Interviewer: The target is a J domain-containing protein from Solanoideae.

Target sequence: MECNRDEAIRAKGIAEQKLMENDISGAHKFALKAQKMYPGLDGLSQFMEVVNVYVAHEKKTRGEVDLYGVLALDPSADDEAVRKQYKKLALALHPDKNKSVGADGAFKIVSEAWSVLYDRSKRAMTEKKRATTNEGVKKPTTTYSRKKKKGESSSH

Starting nanobody, numbered sequentially along the chain: QVQLVESGGGLVQAGGSLRLSCAASGYTSNIVTMGWYRQAPGKERELVAGIFPGIGVTYYADSVKGRFTISRDNAKNTVYLQMNSLKPEDTAVYYCAAVVVGRSVKRYWGQGTQVTVSS

A model of the two together, with the target as the first chain:
């Protein structure tokens, strides 16, 4: 029998310990080791979803957290794609569905990535409004206008 | 802290309808999901329906799809579960739950409300 179930259980336990110690690369390494030894190990796929979020969160682009990467998206993704990925990941990581070590942290990371991407256009608009006009109204999804404003800024 | 208060349970004949309500109070601004769970005697608690209030997305257990509808009153931090075409197997204590994301992820439960569907 080439089933390494007991060794995969040990490797997953090491990965969990590494994650609790905030050693994300170590957690990923041992989670992958467990997956190679016994891919069908109970709870391993759920734990891999957790670890992948932490790995993406540590990856920097231009010195900043790659929020699109956290959602497994290309930076060119539109609002609908962002919303769809947030739904998918948030459901998979929901505290009642994912009991893995670190699931709460992964759920927070994904939820915050959504919140930041949602608010970036809104915050920039709000700060500009405070400096220039006082309209105060914003719609979260419809104010995601980075695709529109470059070509229309013709004057001044 | 978030507090959740359920109402609307009761006894109903098979094929009938009930509407459950759950009012949230306290630190409600950081609620990411709200939902309904149920637990029949001798069974594990199971998801019934949930909602992400910020994006309006709903999700359902397969056993209730097409019969139950979750909705939210944004003004009052209240979620509803409209339960139609009730069956005896829907008999359970129904719990409201909220997941809050702040410095940590925290889940809050209501006290539960009994739903009994007689044949």
């Amino acid at each position: 029998m080439e089933c390494n179930r007991d060794e995969a259980i040990r490797a997953k336990g090491i990965a969990e310990q590494k994650l609790m110690e905030n050693d994300i690369s170590g957690a990923h390494k041992f989670a992958l080791k467990a997956q190679k030894m016994y891919p069908g190990l109970d709870g391993l796929s759920q734990f891999m979803e957790v670890v992948n979020v932490y790995v993406a969160h540590e990856k920097k682009t231009r010195g900043e957290v790659d929020l699109y990467g956290v959602l497994a998206l290309d930076p060119s993704a539109d609002d609908e794609a962002v919303r769809k990925q947030y739904k998918k990941l948030a459901l998979a990581l929901h505290p009642d569905k994912n009991k893995s070590v670190g699931a709460d942290g992964a759920f927070k990371i994904v939820s915050e990535a959504w919140s930041v991407l949602y608010d970036r256009s809104k915050r920039a608009m709000t700060e500009k409004k405070r400096a220039t006009t006082n309209e105060g109204v914003k719609k979260p999804t419809t104010t995601y206008s980075r695709k529109k404003k470059k070509g229309e800024s013709s004057s001044h | 802290q978030v507090q959740l208060v359920e109402s609307g349970g009761g006894l109903v004949q098979a094929g009938g309808s009930l509407r459950l309500s759950c009012a949230a109070s306290g630190y409600t601004s950081n609620i990411v999901t709200m939902g309904w769970y149920r637990q029949a005697p001798g069974k594990e608690r199971e998801l019934v329906a949930g909602i992400f209030p910020g994006i309006g997305v709903t999700y359902y257990a397969d056993s209730v799809k097409g019969r139950f509808t979750i909705s939210r009153d944004n003004a009052k931090n209240t979620v509803y579960l409209q339960m139609n075409s009730l069956k005896p197997e829907d008999t359970a204590v129904y719990y409201c739950a909220a997941v809050v994301v702040g410095r940590s992820v925290k889940r809050y439960w209501g006290q539960g409300t009994q739903v009994t569907v007689s044949s």

Designer: All structures and binding outcomes here are predictions from modeled complexes, not measurements.

Interviewer: What happens with V101→Q, in the binder's CDR3?

Designer: It ranks worse than the starting design, our template. Valine rests against the target's F107 and K108, while the glutamine variant has no reliable pose. An aromatic ring and the hydrocarbon stem of a lysine probably suit a compact, nonpolar partner better than a long, polar one.

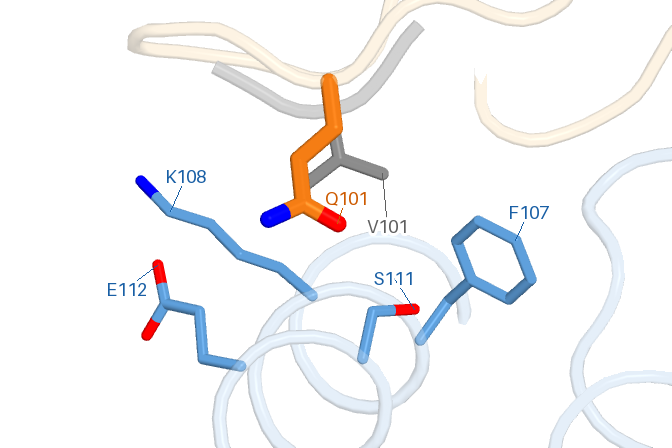
V101→Q near target F107, K108, S111 and E112, with the old side chain gray, the new one orange and target residues blue. Dashes in these pictures mark polar contacts in a single prediction; only those that persist from model to model count as bonds in the text.

Interviewer: And I55→V, in CDR2?

Designer: That is a poorer predicted binder. Isoleucine lies against the target's R83, Y86 and W114, with a backbone hydrogen bond to R83. With valine, the binder's placement becomes uncertain. It is only one carbon smaller, but that carbon may be needed to reach the aromatic rings.

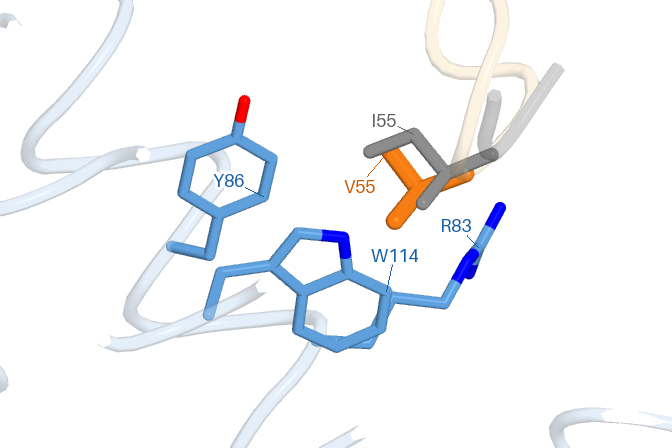
I55→V laid onto the template's pose, with target R83, Y86 and W114.

Interviewer: How does T33→N fare in CDR1?

Designer: It ranks about the same, so the template keeps threonine. Both residues touch the target's H94 and hydrogen-bond to it. One small polar side chain seems able to stand in for the other.

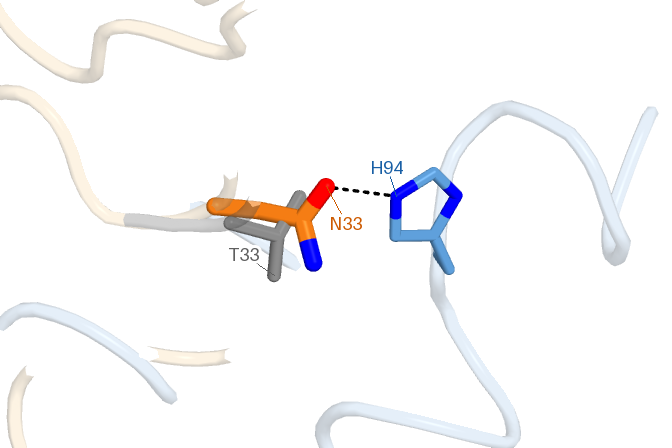
T33→N beside target H94.

Interviewer: Suppose T33→H comes together with R107→Y, in CDR3.

Designer: The pair ranks worse. In the template, T33 hydrogen-bonds to the target's H94, and the binder's R107 forms a salt bridge with the target's D96. The variant yields no trustworthy pose. Histidine could crowd H94, and tyrosine lacks the charge to pair with D96, but this variant cannot separate those effects.

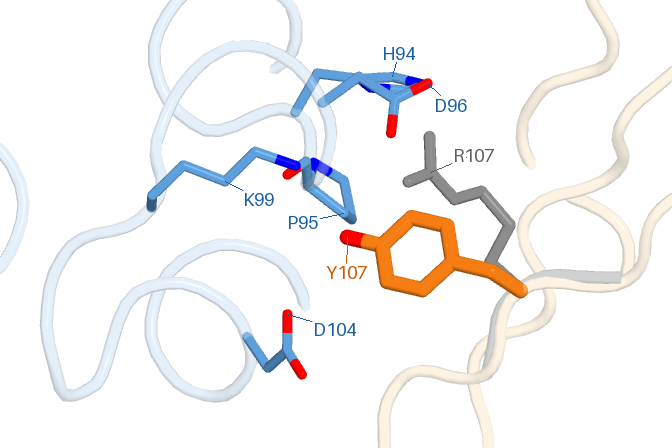
R107→Y laid onto the template's pose, with target H94, P95, D96, K99 and D104.

Interviewer: What about V57→A, in CDR2?

Designer: Alanine makes a poorer predicted binder. Valine leans on the target's K87, and once it is shortened the complex cannot be modeled with confidence. A lone methyl group is probably too small to cover the lysine's nonpolar stem.

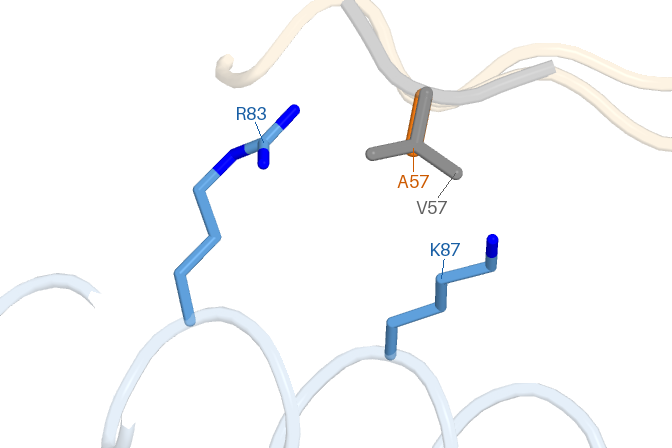
V57→A laid onto the template's pose, with target R83 and K87.

Interviewer: Back in CDR3, what does V101→E do?

Designer: It also ranks worse. Glutamate might look like a partner for the target's K108, but no dependable pose replaces valine's fit against F107 and K108. Since neutral glutamine also loses, the likelier problem is length and polarity rather than charge alone.

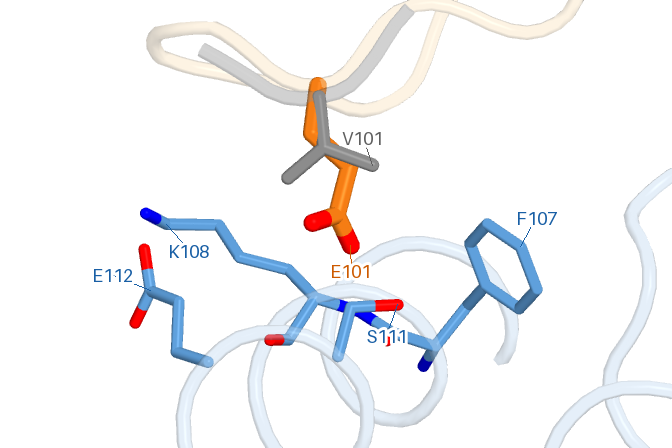
V101→E laid onto the template's pose, with target F107, K108, S111 and E112.

Interviewer: How about I55→L?

Designer: Leucine ranks worse than isoleucine. The pose becomes uncertain, so I cannot say what survives of the contacts with the target's R83, Y86 and W114. These side chains have the same atoms but branch at different points, which suggests that shape matters here as well as hydrophobicity.

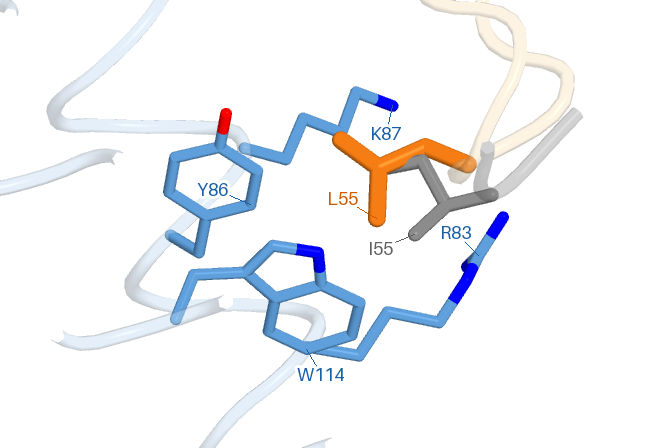
I55→L among target R83, Y86, K87 and W114.

Interviewer: And an aromatic residue there, I55→Y?

Designer: This too is a poorer predicted binder, with no convincing placement on the target. A ring could in principle stack with the target's Y86 or W114, but it may be too bulky for the space isoleucine fills. The template is still the starting design.

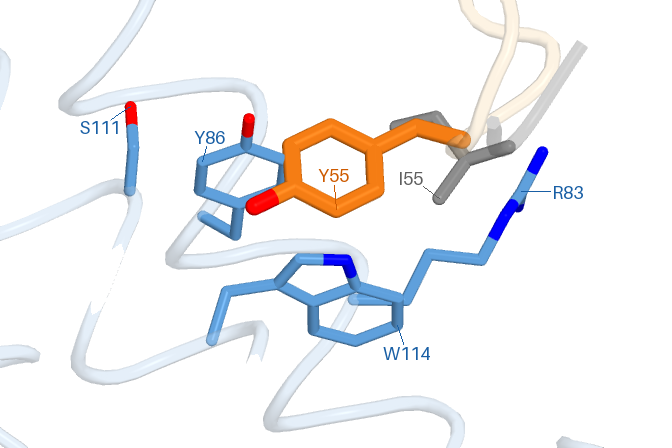
I55→Y laid onto the template's pose, with target R83, Y86, S111 and W114.

Interviewer: What comes of T33→D in CDR1 with G54→S in CDR2?

Designer: This variant ranks better and becomes the template. Aspartate keeps threonine's contact and hydrogen bond with the target's H94. Glycine has no consistent contact, whereas serine hydrogen-bonds to the target's W114, plausibly through its hydroxyl. The binder's V32 also gains contact with the target's S111. The new hydrogen bond is a tempting explanation, but the changes come together, so neither can take the credit alone.

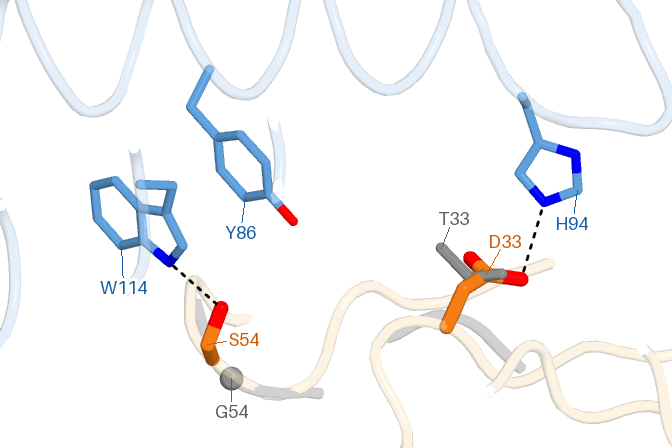
T33→D and G54→S with target Y86, H94 and W114.

Interviewer: On that template, what does V99→L do in CDR3?

Designer: It gives a far better predicted binder, and the template now carries leucine. Valine only grazes the target's F107. Leucine settles against H94, P95 and F107, and the binder shifts its position. The longer side chain probably fills space that valine leaves open, burying nonpolar surface between the target's loop and the neighboring helix.

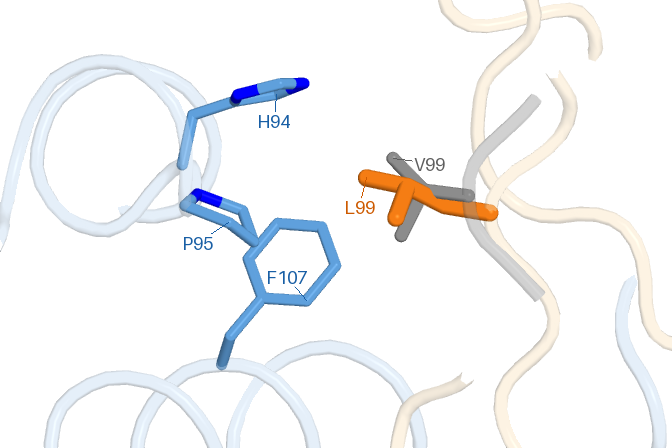
V99→L with target H94, P95 and F107.

Interviewer: And G102→S, further along CDR3?

Designer: The ranking is essentially unchanged, so glycine stays. Either residue merely brushes the target's K108 and E112. The pose moves and the binder's V101 picks up contact with the target's S111, but without a clear predicted benefit. Position 102 appears peripheral in this template.

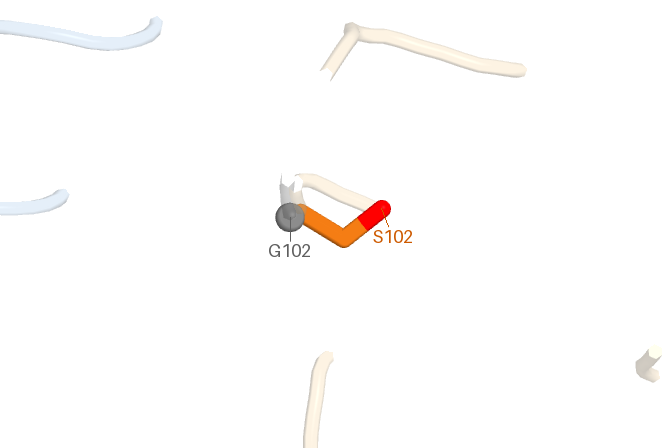
G102→S, with no target residue close enough to be drawn.

Interviewer: What is the result of F52→L, in CDR2?

Designer: Leucine ranks better and joins the template. Phenylalanine touches the target's A90, L91, H94 and F107, while leucine, in a shifted pose, retains only L91. Those contacts do not explain the gain. Perhaps the smaller side chain lets the rest of the interface seat more comfortably while preserving the hydrophobic match with L91.

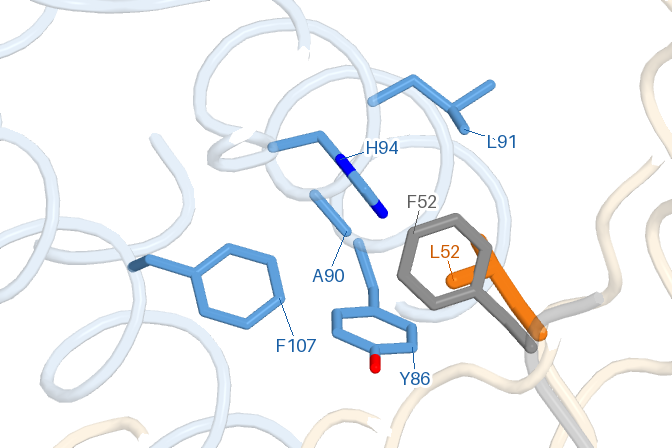
F52→L with target Y86, A90, L91, H94 and F107.

Interviewer: How does the binder's R107→Y do by itself?

Designer: It ranks far worse. Arginine's salt bridge to the target's D96 is impossible with tyrosine, and no credible pose emerges. With the change isolated, the positive charge looks important. It may also account for the earlier pair's loss, although the template differs and T33→H remains untested alone.

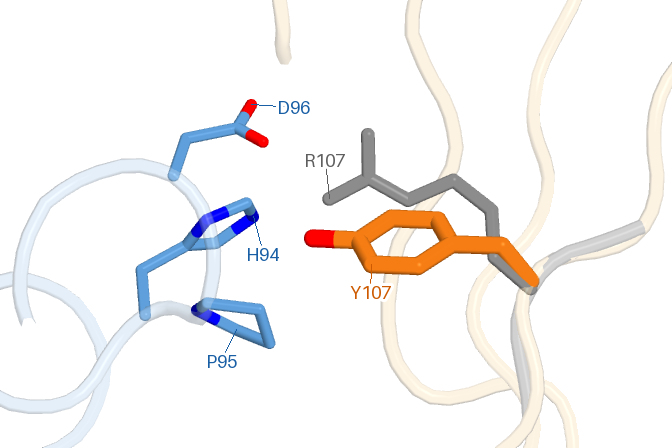
R107→Y laid onto the template's pose, with target H94, P95 and D96.

Interviewer: What if I55→D is combined with G102→S?

Designer: The result is a far poorer predicted binder, whose placement is unresolved. In the template, I55 nestles among the target's R83, Y86, K87 and W114, while G102 hardly reaches K108 and E112. Because G102→S makes little difference on an earlier template, aspartate is the likelier cause. Despite the positive residues nearby, burying a charge against aromatic rings is generally costly.

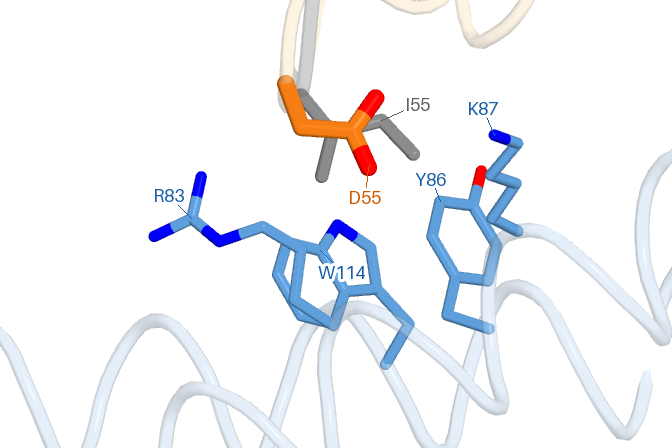
I55→D laid onto the template's pose, with target R83, Y86, K87 and W114.

Interviewer: And V57→N?

Designer: That variant ranks far worse. Asparagine still touches the target's K87, as valine does, so the contacts alone do not account for the drop. Taken with the alanine result, it suggests that this spot needs both enough bulk and a nonpolar surface.

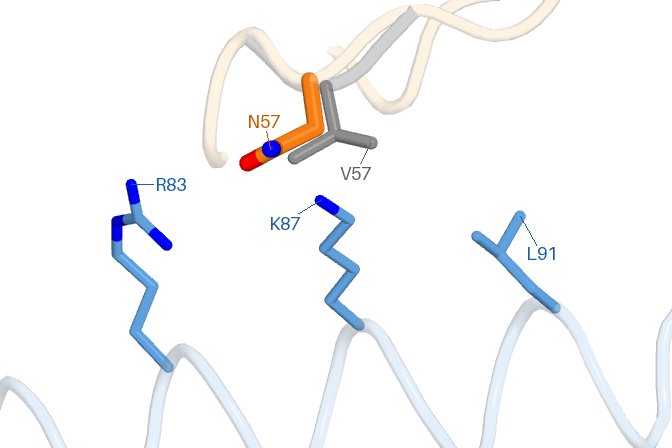
V57→N with target R83, K87 and L91.

Interviewer: Which design comes out best overall?

Designer: The template carrying T33→D, F52→L, G54→S and V99→L. It is a far better predicted binder than the start, and its interface is modeled with confidence.

Its sequence is: QVQLVESGGGLVQAGGSLRLSCAASGYTSNIVDMGWYRQAPGKERELVAGILPSIGVTYYADSVKGRFTISRDNAKNTVYLQMNSLKPEDTAVYYCAALVVGRSVKRYWGQGTQVTVSS

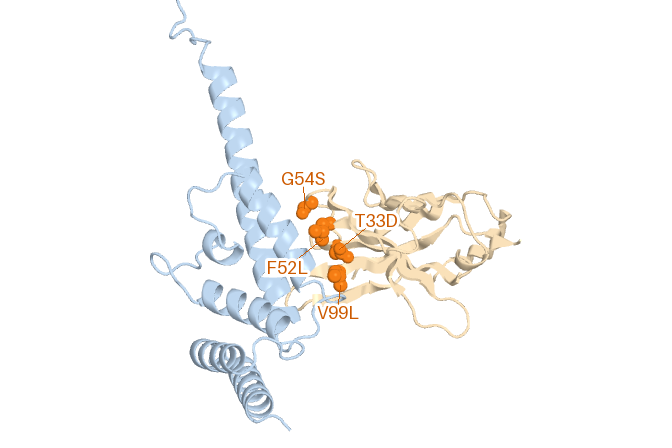
The whole final complex, with the target pale blue, the binder pale orange and side chains that differ from the start as orange spheres.

Interviewer: So what does this target want from a binder?

Designer: The predictions favor closely fitted aliphatic side chains over its helices. In CDR2, that means I55 against the target's R83, Y86, K87 and W114, V57 against K87, and L52 against L91. In CDR3, L99 reaches the target's H94, P95 and F107, while V101 covers F107, K108 and S111. The binder's V32 and V105 also meet F107, though neither is varied.

Polar groups are favored where they have a definite partner. The binder's R107 forms a salt bridge with the target's D96, which also hydrogen-bonds to framework Y37. The target's H94 hydrogen-bonds to the binder's Y59 and to a small polar residue at 33. The binder's S54 hydrogen-bonds to the target's W114, though its benefit is seen only together with D33.

The predictions argue against swapping the binder's R107 for tyrosine, shrinking V57, putting polar residues at 57 or 101, or replacing I55, even with its close relatives. A nearby lysine or arginine on the target is not reason enough to add an acid, and touching more residues does not always make a better predicted binder.